Target, a DUF6694 family lipoprotein from Alcanivorax: MKGCVRLLFMMVALWLAGCAGPRIDGTSEESLLQTIDQVRASLPEDLHSQFNEALMLVAFSQIGQEYVAATSPEELAAAAEQVRSGLDSLSANQILRQARAIRAREQKMKSRESHRETP

Starting binder, a nanobody numbered sequentially along its chain: QVQLVESGGGSVQAGGSLRLSCAASGRTDDTFAMAWFRQAPGKERENVAVILIRRGSTYYAESVKGRFTISRDNAKNTVYLQMNSLKPEDTAVYYCAATRGFSSKLFEPESYDYWGQGTQVTVSS

The two are predicted to dock like this:
């Protein structure tokens, strides 16, 4: 056995090179779909629904305000590219963290609206 | 896996209306977009309308703009196509489709992972 030091180095190298866990590859539509499935599968099954919701929240947050009401093929294509670019290289944990941040901002905005309506 | 079931097809005279429904079941929480396509005899399958599930953004083929409306019932995982002012040229098999992929080509059939079996719409003059 090449010893615990070699095994530890391989584990750290795998993490640093992305082998510690799968990451989204957003460079193509095919790679995006495949790596989303891989990233989801890396989580315990009881977290898959939470991951799916987080993924959607993060994905749609990448779409610029100008594309929210897309009405043309070109606008839809631009929105999809923003999603792929924004998800590229993210791990499951990064997606979950970004979703928590988005939810926190939404909760803070909701609290401000409630206080504004109360004189 | 997502299963899609269309309903609401049938025969109607020109100028009439129909409403198609597409019920989605299975794992639907990672669906990015749903769409309606149609295929007339001897023609290629063509996009009719697209809806982005979370945002509700919509796109329509030029030939149906102002006559057709795609919509979604948030509570039922169901997408509708309201078809008004129907023309004989609208006669086709209508298909519901869904994708998890964040495709730049949401108007193209190859971008969609899941398909319904189709429902016939016939518009007579």

The site was mostly helical. The binder's CDR1 lay by target Arg40 and Asn52, while CDR2 covered target Met56, Phe60 and the stretch from Val68 to Leu76. CDR3 reached target Glu29 and a hydrophobic patch around Leu32, Ile36 and Val83. All structures and binding effects described here were computed, not measured.

## Step 1: Phe102Tyr

Phe102Tyr appeared to impair predicted binding severely. In CDR3, Phe102 had packed against target Leu32, Ile36, Met56, Ala59 and Val83, whereas the variant could not be placed reliably. These nonpolar surroundings probably offered the added hydroxyl neither room nor a partner.

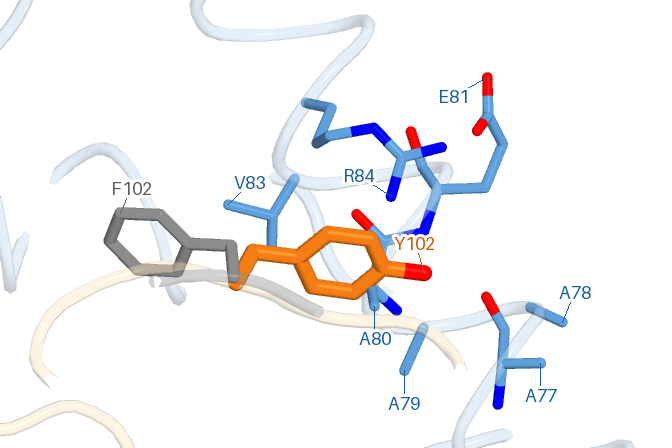
Phe102Tyr overlaid on the earlier pose near target Ala80, Val83 and Arg84, with the old side chain gray, the new one orange and target residues blue. The close-ups each come from a single predicted structure, whose polar contacts are dashed; only those that persist from model to model count as bonds in the text.

## Step 2: Asp113Val

The computed consequence of Asp113Val was weakened binding. This CDR3 aspartate had made no lasting target contact, so the interface did not explain why the variant's pose became uncertain. It may have helped shape its own loop.

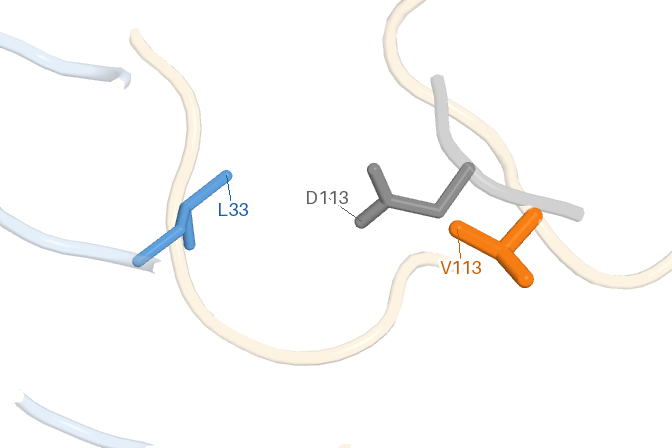
Asp113Val near target Leu33.

## Step 3: Asp29Ile

With Asp29Ile, we saw steady binding in the prediction. In CDR1, Asp29 had hydrogen-bonded to target Asn52; isoleucine leaned on target Glu53 instead. Binder Asp30 took up a hydrogen bond to Asn52, which may have compensated. The starting design remained the current lead.

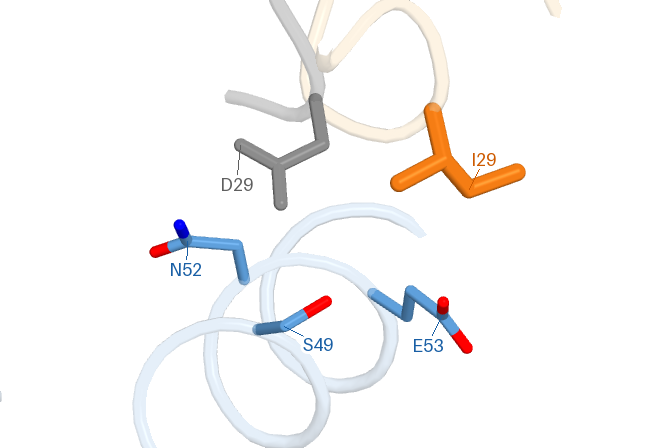
Asp29Ile beside target Ser49, Asn52 and Glu53.

## Step 4: Phe32Tyr

Introducing Phe32Tyr greatly increased the binder's predicted affinity, and the variant became the current lead. Both rings packed against target Phe60 from CDR1, and no new hydrogen bond emerged, so the contacts left the gain unexplained. The same chemical change had thus fared very differently at binder positions 32 and 102.

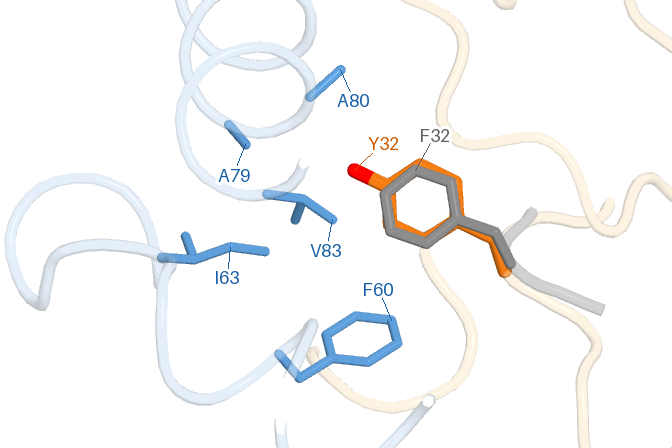
Phe32Tyr among target Phe60, Ile63, Ala79, Ala80 and Val83.

## Step 5: Ser104Gly

Ser104Gly appeared to impair modelled binding sharply, leaving no dependable pose. From CDR3, Ser104 had hydrogen-bonded to target Glu29 through both backbone and side chain, while resting on target Ala77. Glycine lacks the hydroxyl and is more flexible, so it plausibly undid that anchor.

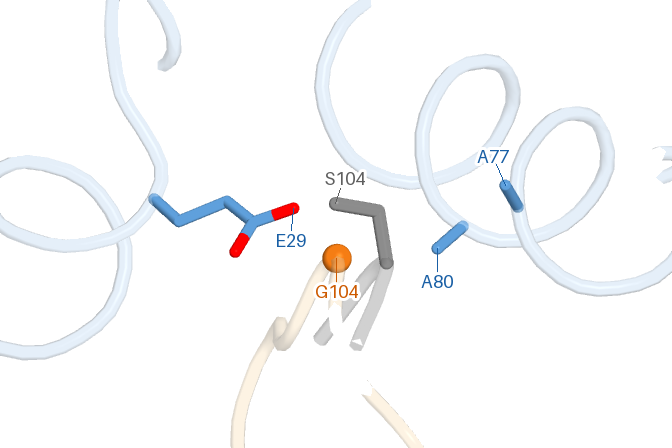
Ser104Gly overlaid on the earlier pose, with target Glu29, Ala77 and Ala80.

## Step 6: Ile53Thr

The predicted consequence of Ile53Thr was strengthened binding, and the swap joined the current lead. Isoleucine had made no consistent target contact, and threonine only grazed target Phe60. So little contact hardly accounted for the gain; the smaller, more polar residue may have suited CDR2's conformation.

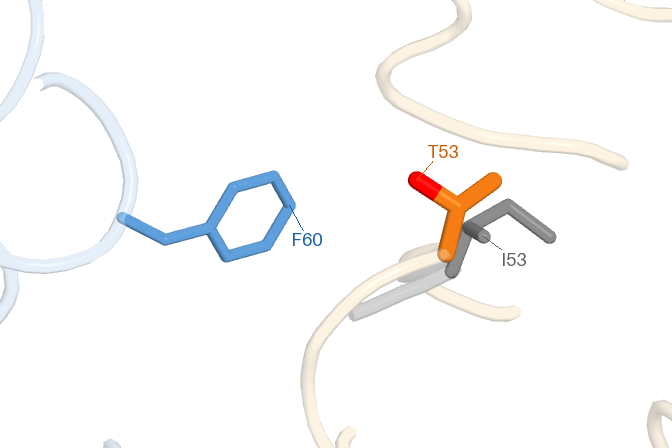
Ile53Thr near target Phe60.

## Step 7: Arg27Lys, Arg54Tyr and Ser57Asn

When we introduced Arg27Lys, Arg54Tyr and Ser57Asn together, the model showed looser binding. In CDR1, Lys27 lost arginine's faint contact with target His48, Ser49 and Asn52. In CDR2, Tyr54 kept target Phe60 but traded Met56 for Leu57, while Asn57 retained serine's hydrogen bonds to the target backbone at Tyr67 and Val68. No single swap could be blamed.

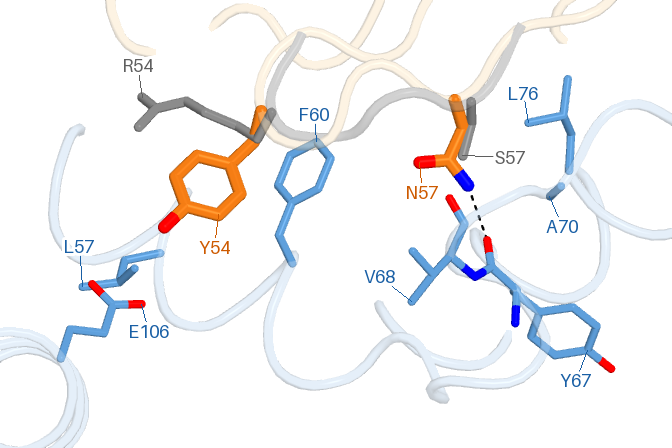
Ser57Asn and Arg54Tyr with target Leu57, Phe60, Tyr67 and Val68.

## Step 8: Thr31Ile, Arg55Gly and Tyr59Leu

Introducing Thr31Ile, Arg55Gly and Tyr59Leu increased computed affinity, and all three entered the current lead. Ile31 in CDR1 brushed target Met56, as threonine had. In CDR2, Gly55 gave up arginine's packing and hydrogen bond with target Phe60, while Leu59 covered target Ser72, Pro73 and Leu76, as tyrosine had.

Elsewhere, binder Asp30 and Tyr32 gained packing on Met56. Binder Arg100 lost its salt bridge to target Asp37, but also escaped the like charge of target Arg40. These shifts may have helped, though the credit belonged to the swaps as a set.

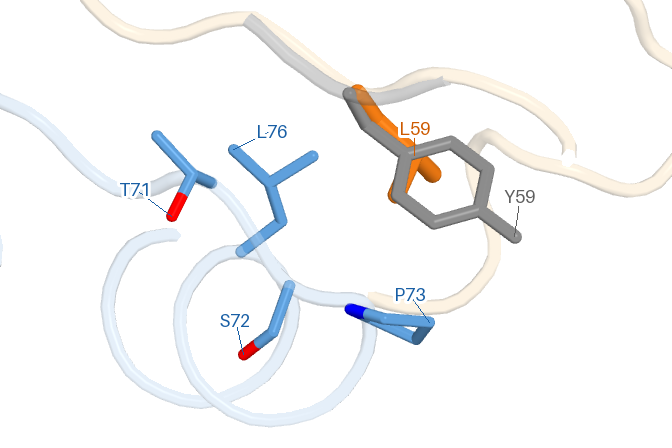
Tyr59Leu against target Thr71, Ser72, Pro73 and Leu76.

## Step 9: Ile31Phe

Ile31Phe appeared to have no real effect on predicted binding and was not kept. Both side chains merely skimmed target Met56, although binder Tyr32 lost its packing there. Extra hydrophobic bulk evidently found little to grip at this edge of the interface.

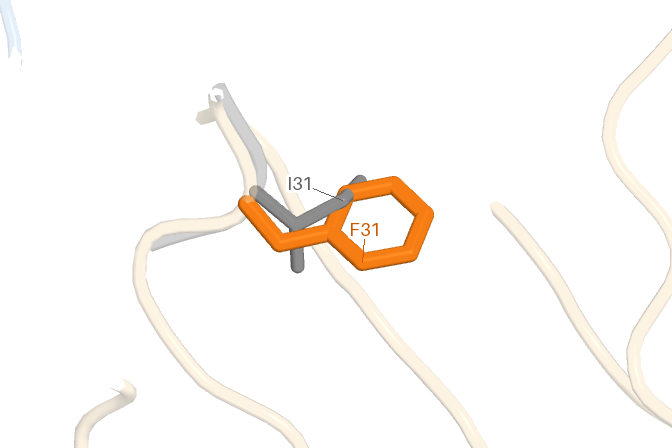
Ile31Phe, with no target residue close enough to be drawn.

## Step 10: Asp30Pro, Ser103Arg and Phe107Val

The modelled consequence of Asp30Pro, Ser103Arg and Phe107Val was preserved binding, so the current lead stood. Pro30 still packed on target Asn52 and Met56 but could not keep aspartate's salt bridge to target Arg40. Binder Asp29 left Asn52 and took over that bridge, perhaps cushioning the loss. In CDR3, Arg103 added a light touch on target Leu33, and Val107 lost the ring's contact with target Pro73. Opposing effects may have cancelled.

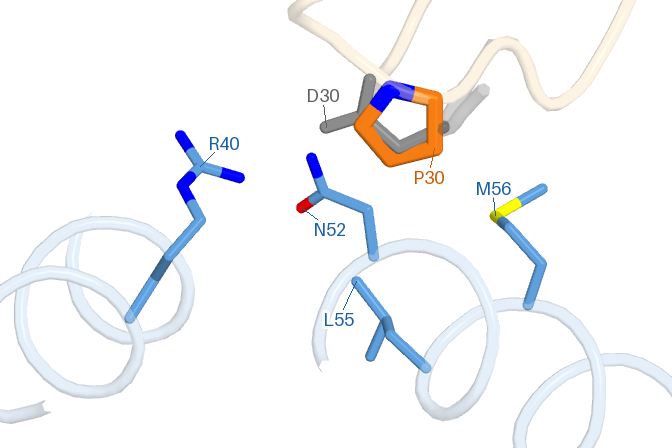
Asp30Pro beside target Arg40, Asn52, Leu55 and Met56.

## Step 11: Arg54Thr

With Arg54Thr, the prediction showed looser binding. Arginine had packed on target Met56 and Phe60, showing how a long charged side chain can also supply nonpolar surface. Threonine reached only Phe60. Tyr54 in step 7 had also lost Met56, suggesting that spanning both residues mattered.

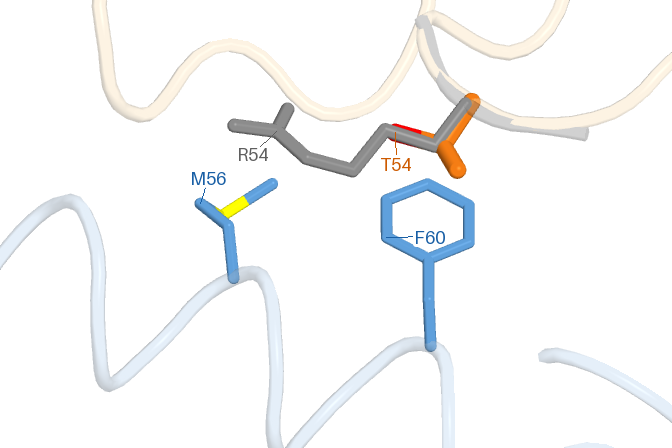
Arg54Thr against target Met56 and Phe60.

## Step 12: Ser103Thr

Introducing Ser103Thr decreased expected affinity. Serine had lain loosely by target Glu29 and Ala80, whereas threonine formed a hydrogen bond to Glu29. Meanwhile, binder Tyr32 lost its packing on target Met56, but that had also happened harmlessly in step 9. The cause stayed unclear, and an added hydrogen bond proved no guarantee of improvement.

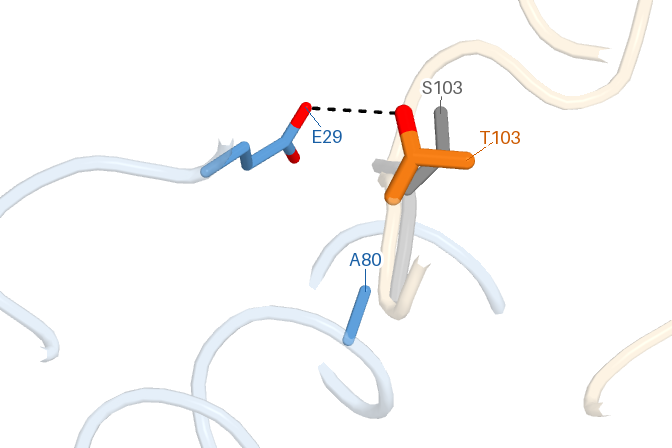
Ser103Thr beside target Glu29 and Ala80.

## Step 13: Leu59Ile, Phe102Gly and Ser104Lys

Leu59Ile, Phe102Gly and Ser104Lys together appeared to impair computed binding drastically, and no trustworthy pose emerged. Glycine removed the ring from the target's hydrophobic patch, and lysine replaced the small hydroxyl donor at target Glu29. Steps 1 and 5 made both swaps likely culprits. The effect of isoleucine, where leucine had covered target Pro73 and Leu76, could not be separated out.

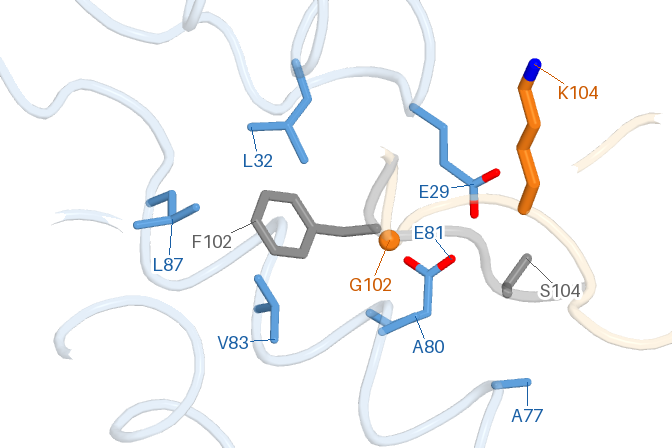
Phe102Gly and Ser104Lys overlaid on the earlier pose, with target Glu29, Leu32, Ala77, Val83 and Leu87.

## Step 14: Tyr32Val

The predicted consequence of Tyr32Val was greatly weakened binding. Valine still contacted target Met56 and Phe60, but nearby contacts shifted: binder Leu52 moved from target Leu76 to Tyr67, and binder Ser57 lost its hydrogen bond to the backbone of target Ala70. A short side chain probably could not fill the space as tyrosine had.

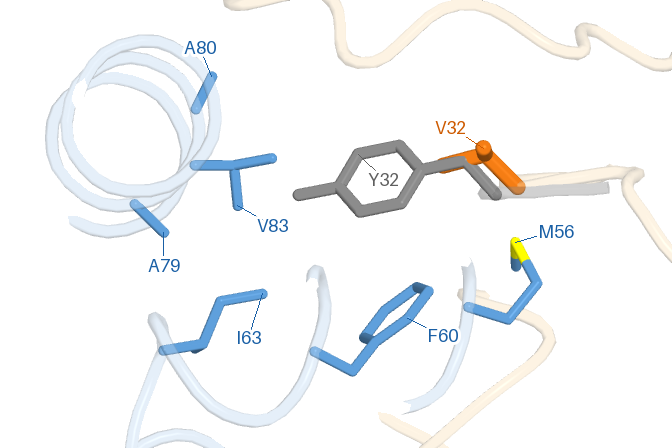
Tyr32Val among target Met56, Phe60, Ile63 and Val83.

## Step 15: Phe107Trp

With Phe107Trp, we saw steady binding in the model, and the swap was not adopted. Either ring rested on target Pro73, and the larger one found no additional partner.

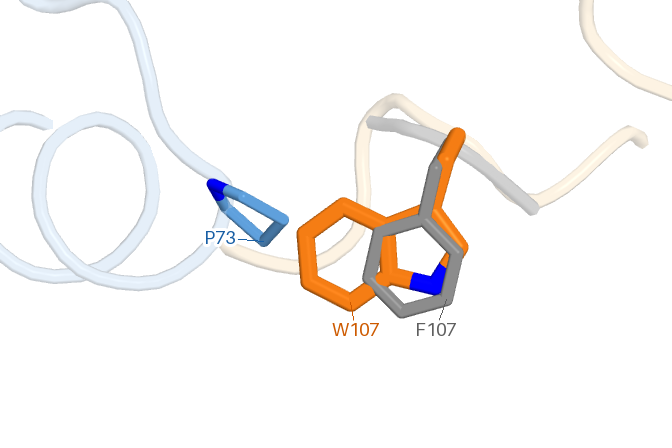
Phe107Trp against target Pro73.

## The best design and what the target wants

The best design came from step 8 and carried Thr31Ile, Phe32Tyr, Ile53Thr, Arg55Gly and Tyr59Leu. It had a confidently modelled interface and was predicted to bind far better than the start.

Final sequence: QVQLVESGGGSVQAGGSLRLSCAASGRTDDIYAMAWFRQAPGKERENVAVILTRGGSTLYAESVKGRFTISRDNAKNTVYLQMNSLKPEDTAVYYCAATRGFSSKLFEPESYDYWGQGTQVTVSS

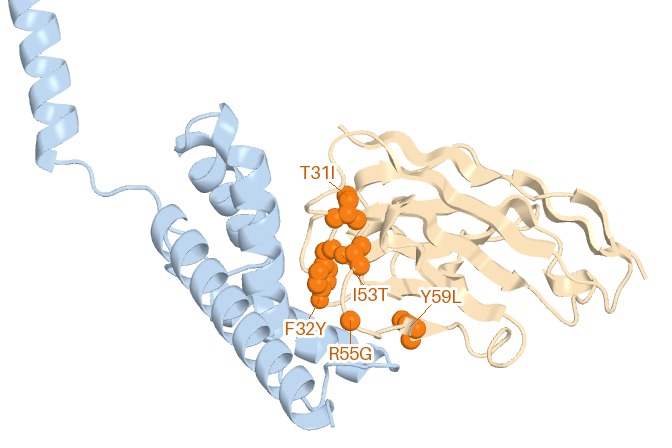
The final complex, with the target pale blue, the binder pale orange and side chains that differ from the start as orange spheres.

The predictions favored a binder with Phe102 in the target's hydrophobic patch, Tyr32 against target Met56 and Phe60, and Ser104 hydrogen-bonded to target Glu29. In CDR2, they favored the long Arg54 across Met56 and Phe60, and threonine over isoleucine at 53. Binder Leu59 on target Pro73 and Leu76, Ser57 on the target's loop backbone, and a CDR1 aspartate facing target Arg40 accompanied these, though their separate worth was untested.

Binder positions 29, 31 and 107 tolerated change without predicted gain. The swaps to avoid were those that added a hydroxyl to the ring at 102 or removed that ring, shrank 32 or 54, stripped the hydroxyl from 104, put threonine at 103, or replaced Asp113 with valine.